# Shaping a minibinder against a SnoaL-like domain

Target, a SnoaL-like domain-containing protein from Actinomycetes (possibly a single domain of it): MTTAVETTLAHFNAWTGGDFEEALRHVSPDVVCDTPNGTLTGPEAYRGFMGPFAASLRSSKLLAAFGDDHQALIMYDAETALVADAPGAELHTVRDGLITSIKIIFDRQPFVEARRS

Starting design, an 85-residue minibinder: RRVARFSRRSMERKFKKYRPRFGPQAAEFFEALLRLYDRASRNGSFSYGFYFSHRDIREIIDIAIRLAESSDLSDEELERLSRRQ

Backbone model:
């Protein structure tokens, strides 16, 4: 039996490990992603948002993960080329082994400040 | 700022109330979320409202409590799933 956490962690391991195409294999064609920057619909919009973040990643550490059959929460630390301290939290809803909803909580302000320089 | 401190307090009270029911993953999640909140507050991020709001944080906390009461993976199982990195 595959829990939502298993799908979520397969996705997390893929994008933090440098394989964004593999990460997308866990994402539904109908995915909706809510971010501090707005709502994204579909895998290509999600790639446009998350792909550059994943490509800039220098290191990551999973801090926590838990969930039930349908939803999972993760928390992680991340270091990127632009922002040295970029933690995030994500809520995933999973159906039939695919992520159908992603809600991302992160502080966008350090990224805004880094781009002004 | 008073709004940020009030929200921080209510979140901390929820954590303390439900802490005895949390396994280690849910407990670490909540502690790390509070750190993320405090960092965002120091950065002034809540002044922009619609990008990163107290409502979003409260929603995540309420969901976390429900998930912690429903099921939790063993530390061994979770470590196995995380080692693929």
């Amino acid at each position: 039996m595959t829990t939502a956490v298993e799908t979520t962690l397969a996705h997390f391991n893929a994008w933090t490990g440098g394989d964004f195409e593999e990460a997308l294999r866990h994402v539904s064609p109908d995915v909706v992603c809510d971010t501090p920057n707005g709502t994204l619909t579909g895998p290509e919009a999600y790639r446009g948002f998350m792909g550059p973040f994943a490509a800039s990643l220098r290191s990551s550490k999973l801090l926590a993960a838990f969930g039930d059959d349908h939803q999972a929460l993760i928390m992680y630390d991340a270091e990127t080329a632009l922002v040295a301290d970029a933690p995030g939290a994500e809520l995933h809803t999973v159906r039939d082994g695919l992520i159908t909803s992603i809600k991302i909580i992160f502080d966008r302000q350090p990224f805004v400040e880094a781009r002004r320089s | 700022r008073r709004v940020a401190r009030f929200s921080r307090r209510s979140m901390e009270r929820k954590f303390k109330k439900y802490r005895p029911r949390f396994g280690p993953q849910a407990a670490e999640f909540f502690e790390a979320l509070l750190r993320l909140y405090d960092r965002a507050s120091r950065n002034g991020s809540f002044s922009y409202g619609f990008y990163f709001s107290h409502r979003d944080i409260r929603e995540i906390i309420d969901i976390a409590i429900r998930l912690a009461e429903s099921s939790d993976l063993s530390d061994e199982e979770l470590e196995r799933l995380s080692r693929r990195q």

The site spans the target's strands, including hydrophobic F66, L73, M75, L91 and I105. Beside them lie the target's N-terminal helix and its loops around P36, D68, D85 and D107. Binder helices 2 and 3 cover the strands, the loop between them reaches toward target D107, and helix 4 meets the N-terminal helix.

All structures here are computed, and every shift in binding is a prediction rather than a measurement. Each round modifies the current lead, the best design so far. Below, residues belong to the binder unless marked as the target's.

## The helices and their flanking loops

Round 1 tries R66F and S70V in helix 3, and predicted binding stays about the same. R66 has a salt bridge to target D68 and a hydrogen bond to target Q71, whereas phenylalanine only grazes the aspartate. V70 rests more closely against target D68 than serine does, which may compensate. Neither change is kept.

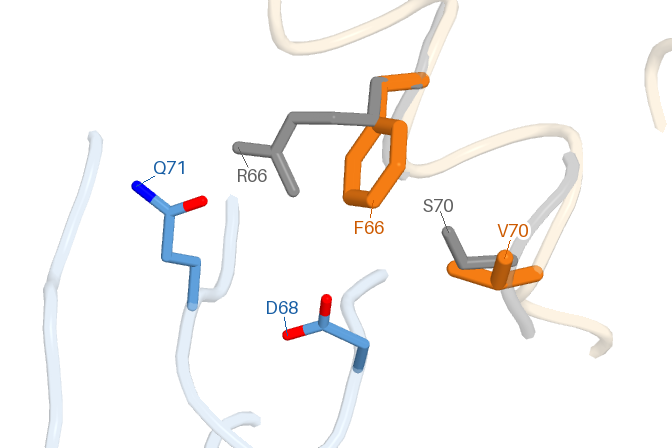
R66F and S70V near target D68 and Q71, with old side chains gray, new ones orange and target residues blue. These views use one predicted model apiece and draw its polar contacts as dashes; the discussion ignores those that don't recur across predictions.

Round 2, R39W in helix 2 with Q85P at the C-terminus, also comes out level and is set aside. Tryptophan trades a salt bridge with target D85 for broader contact across target A86, P87, D107 and P110. Proline loses glutamine's contact with target N13.

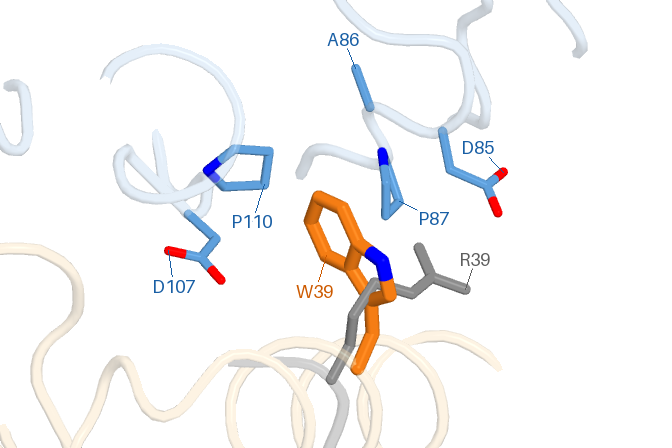
R39W beside target D85, A86, P87, D107 and P110.

Round 3 puts Q25Y and E28Y into helix 2, and the design is predicted to bind far worse. In the current lead, Q25 hydrogen-bonds to the backbone of target A65, and E28 lies against target L63 and A64. Two bulky rings may not fit along this strand, but the variant cannot be placed reliably, so its contacts are unknown.

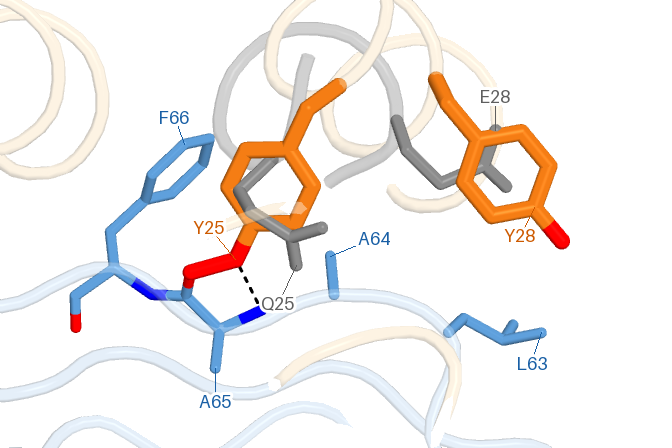
Q25Y and E28Y with target L63, A64, A65 and F66.

In round 4, L73I before helix 4 and R84A within it make little predicted difference, so the starting design remains the lead. Leucine's contact with target V5 becomes a light touch on target V5, A65 and F66. R84 only brushes target N13, leaving alanine little to lose.

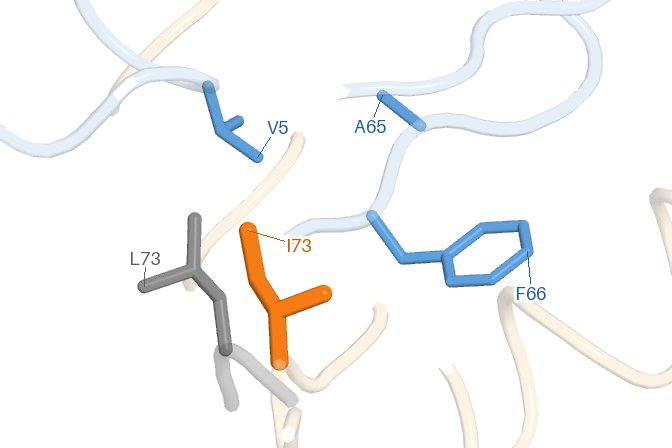
Binder change L73I near target V5, A65 and F66.

Round 5 pairs E28K in helix 2 with S82R in helix 4, for a predicted gain. S82 hardly reaches the target, but R82 lies against target L9 and L62 and hydrogen-bonds through its backbone to target N13. L78 also picks up target L9, while K28 eases away from target L63 and A64. Arginine's long side chain plausibly seats helix 4 better, though neither change is tested alone. Both enter the current lead.

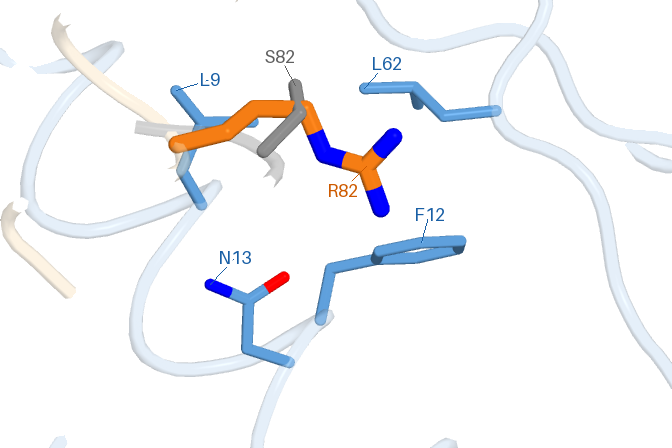
S82R among target L9, F12, N13 and L62.

## The central sheet and its rim

Round 6 makes N43R at the end of helix 2 and S71G after helix 3, with no real shift in predicted binding. A salt bridge replaces the hydrogen bond to target D107, and glycine still bonds to the backbone of target G67. These look like even trades, and the lead stands.

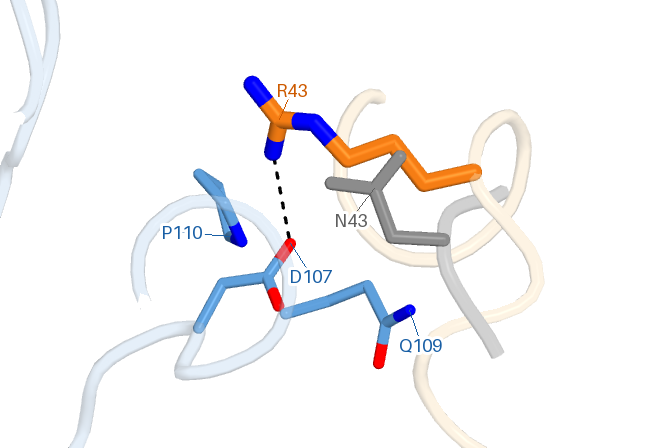
N43R with target D107, Q109 and P110.

Round 7 brings S45G and Y51G to the loop between helices 2 and 3, and is expected neither to help nor to hurt. The S45 hydrogen bond to target D107 disappears, along with most of position 51's contact with target P36. Both seem dispensable in this lead, which is retained.

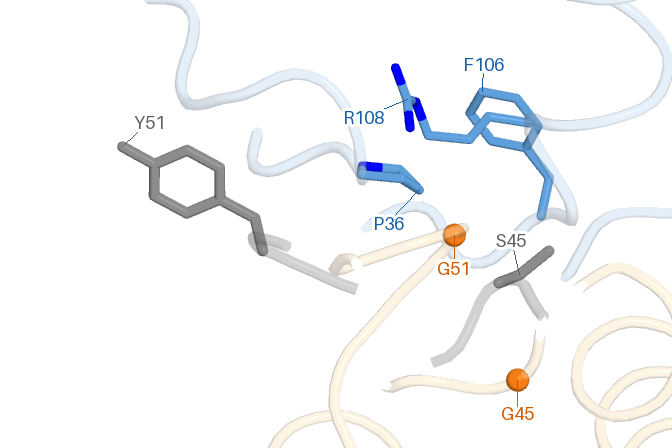
Y51G and S45G near target P36, F106 and R108, with the old binder overlaid on the new pose.

Round 8, F29L in helix 2 with L67N in helix 3, gives a large predicted loss. F29 and L67 both cover target F66 and L73. The smaller L29 no longer reaches target A89, and N67 exchanges its nonpolar contacts for a hydrogen bond to the backbone of target G67. The binder shifts, taking Q25 off target F66 and L33 off target M75. A weakened hydrophobic centre is the likely cause, with each change's share unknown.

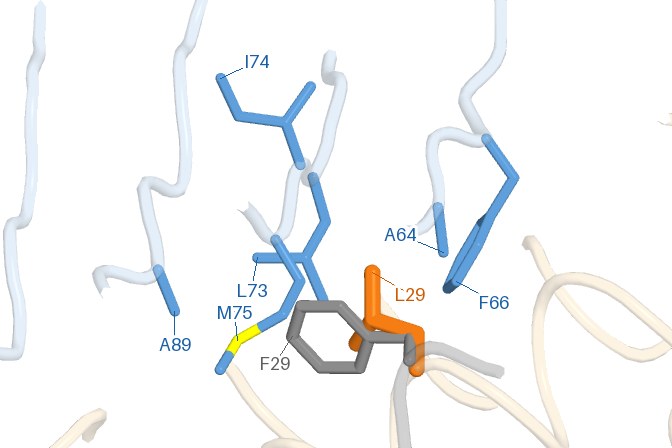
F29L over target A64, F66, L73, I74, M75 and A89.

With loop change S45A and helix 3 change E59D, round 9 is predicted to bind much like the current lead, and is not adopted. Alanine cannot hydrogen-bond to target D107, and the shorter aspartate loses the salt bridge to target K103. These polar links appear to contribute little, perhaps because water competes for them.

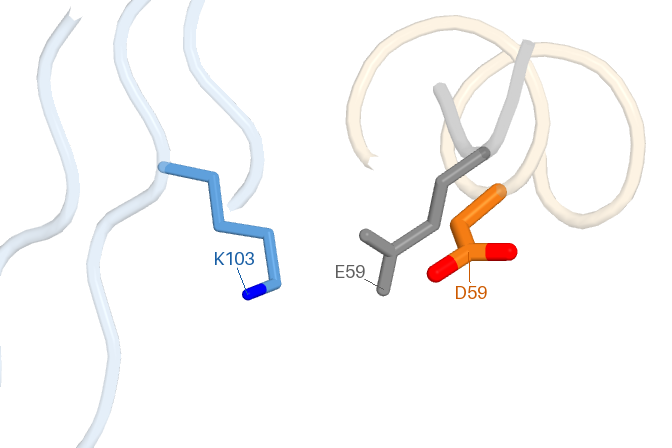
E59D opposite target K103.

## Helix 4 and the aromatic loop

Round 10 combines F52W in the loop with L81I in helix 4, a predicted draw that leaves the lead in place. Tryptophan keeps target I105 and swaps target F106 for P36. I81 adds contact with target L9, but L78 and R82 lose theirs, so gains and losses may cancel.

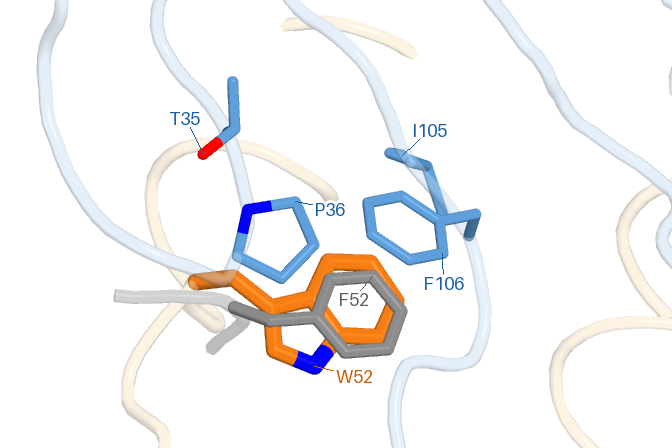
F52W near target T35, P36, I105 and F106.

Round 11, A32M in helix 2 with L81Q, is expected to be a weaker binder. Methionine keeps target M75 and adds target L63, while glutamine gains a hydrogen bond to target E6. Elsewhere, L36 leaves target G88 and S71 loosens against target G67 and D68. The contacts at the changed positions do not explain the result.

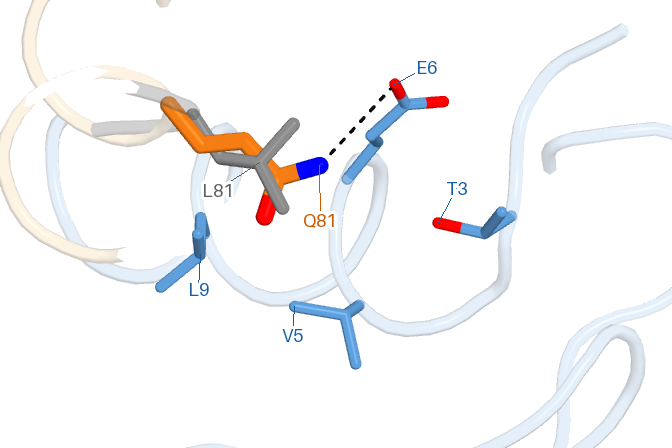
L81Q beside target T3, V5, E6 and L9.

Round 12 tries L81H and Q85I and is inferior by the score. Position 81 moves from target E6 to target L9, with a backbone hydrogen bond to target N13. Q85 in this lead lies along target E6, L9 and A10, whereas isoleucine finds no lasting contact. A looser C-terminus may be the cost.

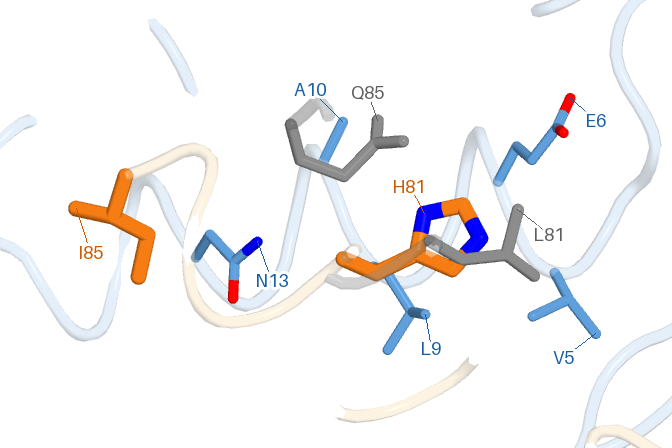
L81H and Q85I along target V5, E6, L9, A10 and N13.

Round 13 joins L36Q in helix 2 to F52W and is predicted to bind better. Glutamine gives up leucine's contacts with target P87 and G88 but hydrogen-bonds to the backbone of target I105. Where F52 meets target I105 and F106, W52 spreads over target D34, T35, P36, K103 and I105 and bonds to the backbone of target I104. F50 gains a backbone-to-backbone bond with target R108, while D56 and E59 lose their salt bridges to target K103.

Both new side chains can donate hydrogen bonds, which should suit a strand with available backbone groups. Because F52W brings no net gain in round 10, it may need Q36, or L81I may mask its benefit there, or Q36 may do most of the work. Both changes are carried forward.

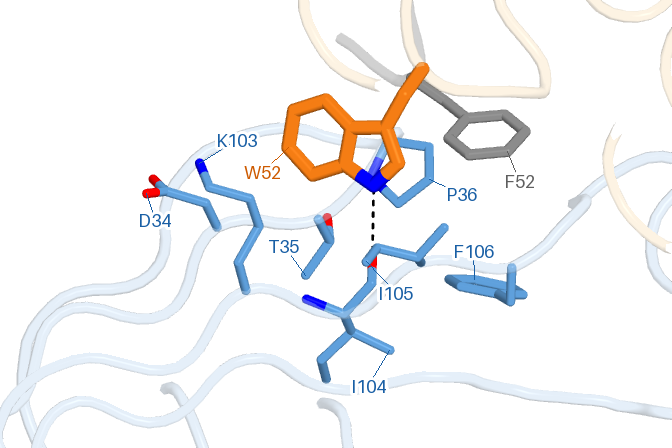
F52W among target D34, T35, P36, K103, I104, I105 and F106.

Round 14 makes Y51D in the loop and L78V in helix 4, a pair expected to hurt. Y51 now rests on target I105, F106 and D107, and aspartate holds none of them. F50 also loses its bond to target R108. The shorter V78 only skims target L9, L62 and A65, so lost packing at either site could be responsible.

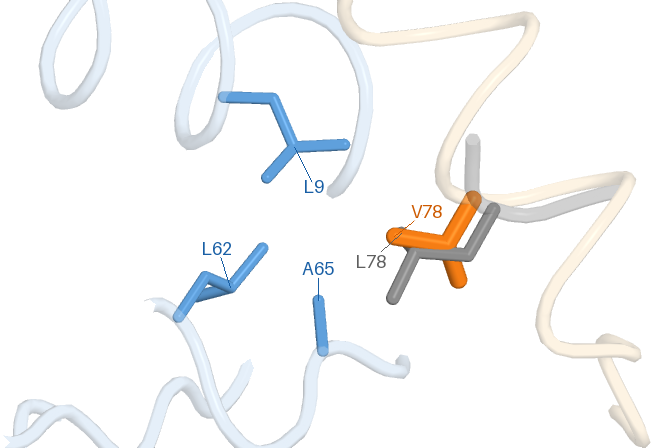
L78V facing target L9, L62 and A65.

Round 15 repeats Y51D, now with W52L, and is predicted to bind worse. D51 forms a salt bridge with target R108, but leucine covers less surface than tryptophan and lacks its bond to target I104. N43 also loses its hydrogen bonds to target D107 and Q109. The new charge pair apparently cannot replace what the two rings provide.

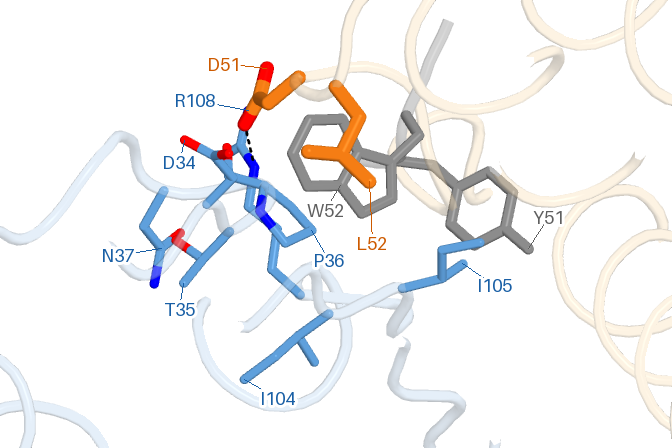
W52L and Y51D with target D34, T35, P36, N37, I104, I105 and R108.

Round 16, D72I after helix 3 with L78F, is a predicted loss. Position 72 has little target contact either way. Phenylalanine keeps target L62 and A65 but moves from target L9 to A64. R82 loses contact with target F12 and a hydrogen bond to target N13, suggesting that the ring unsettles helix 4.

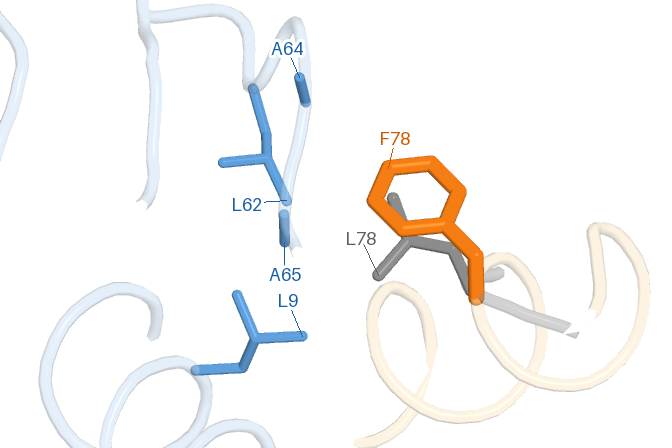
L78F near target L9, L62, A64 and A65.

## The whole interface

The best design is the round 13 lead, carrying E28K, L36Q, F52W and S82R. It is expected to be a far stronger binder than the start, and its interface is modelled with confidence.

Final sequence: RRVARFSRRSMERKFKKYRPRFGPQAAKFFEALLRQYDRASRNGSFSYGFYWSHRDIREIIDIAIRLAESSDLSDEELERLRRRQ

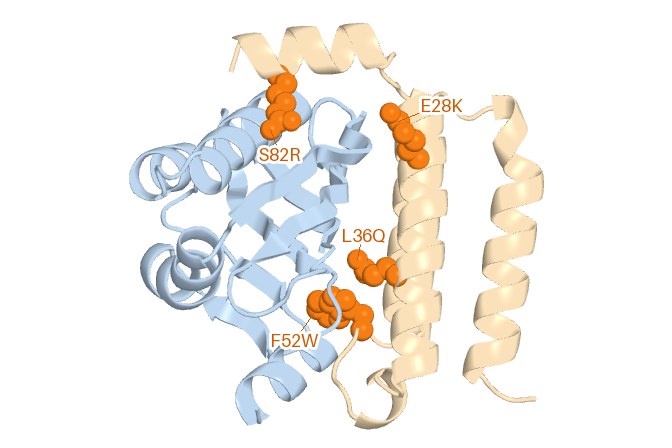
The final complex, with the target pale blue, the binder pale orange and side chains that differ from the start as orange spheres.

The predictions favor a hydrophobic centre, with F29 and L67 over target F66 and L73, flanked by side chains that bond to the target's backbone: Q25, Q36 and W52. In the loop, they favor aromatic residues at positions 50 to 52, with tryptophan accompanied by Q36. On helix 4, they favor leucine's size at 78, an aliphatic residue at 81 and arginine's reach at 82. The salt bridges to target D68, D85 and K103 appear replaceable.

Since every round makes two changes, the cautions are inferences from pairs. The predictions weigh most heavily against tyrosines at both 25 and 28, and against shrinking F29 while making L67 polar. They also disfavor designs with aspartate at 51, leucine at 52, valine or phenylalanine at 78, or glutamine or histidine at 81.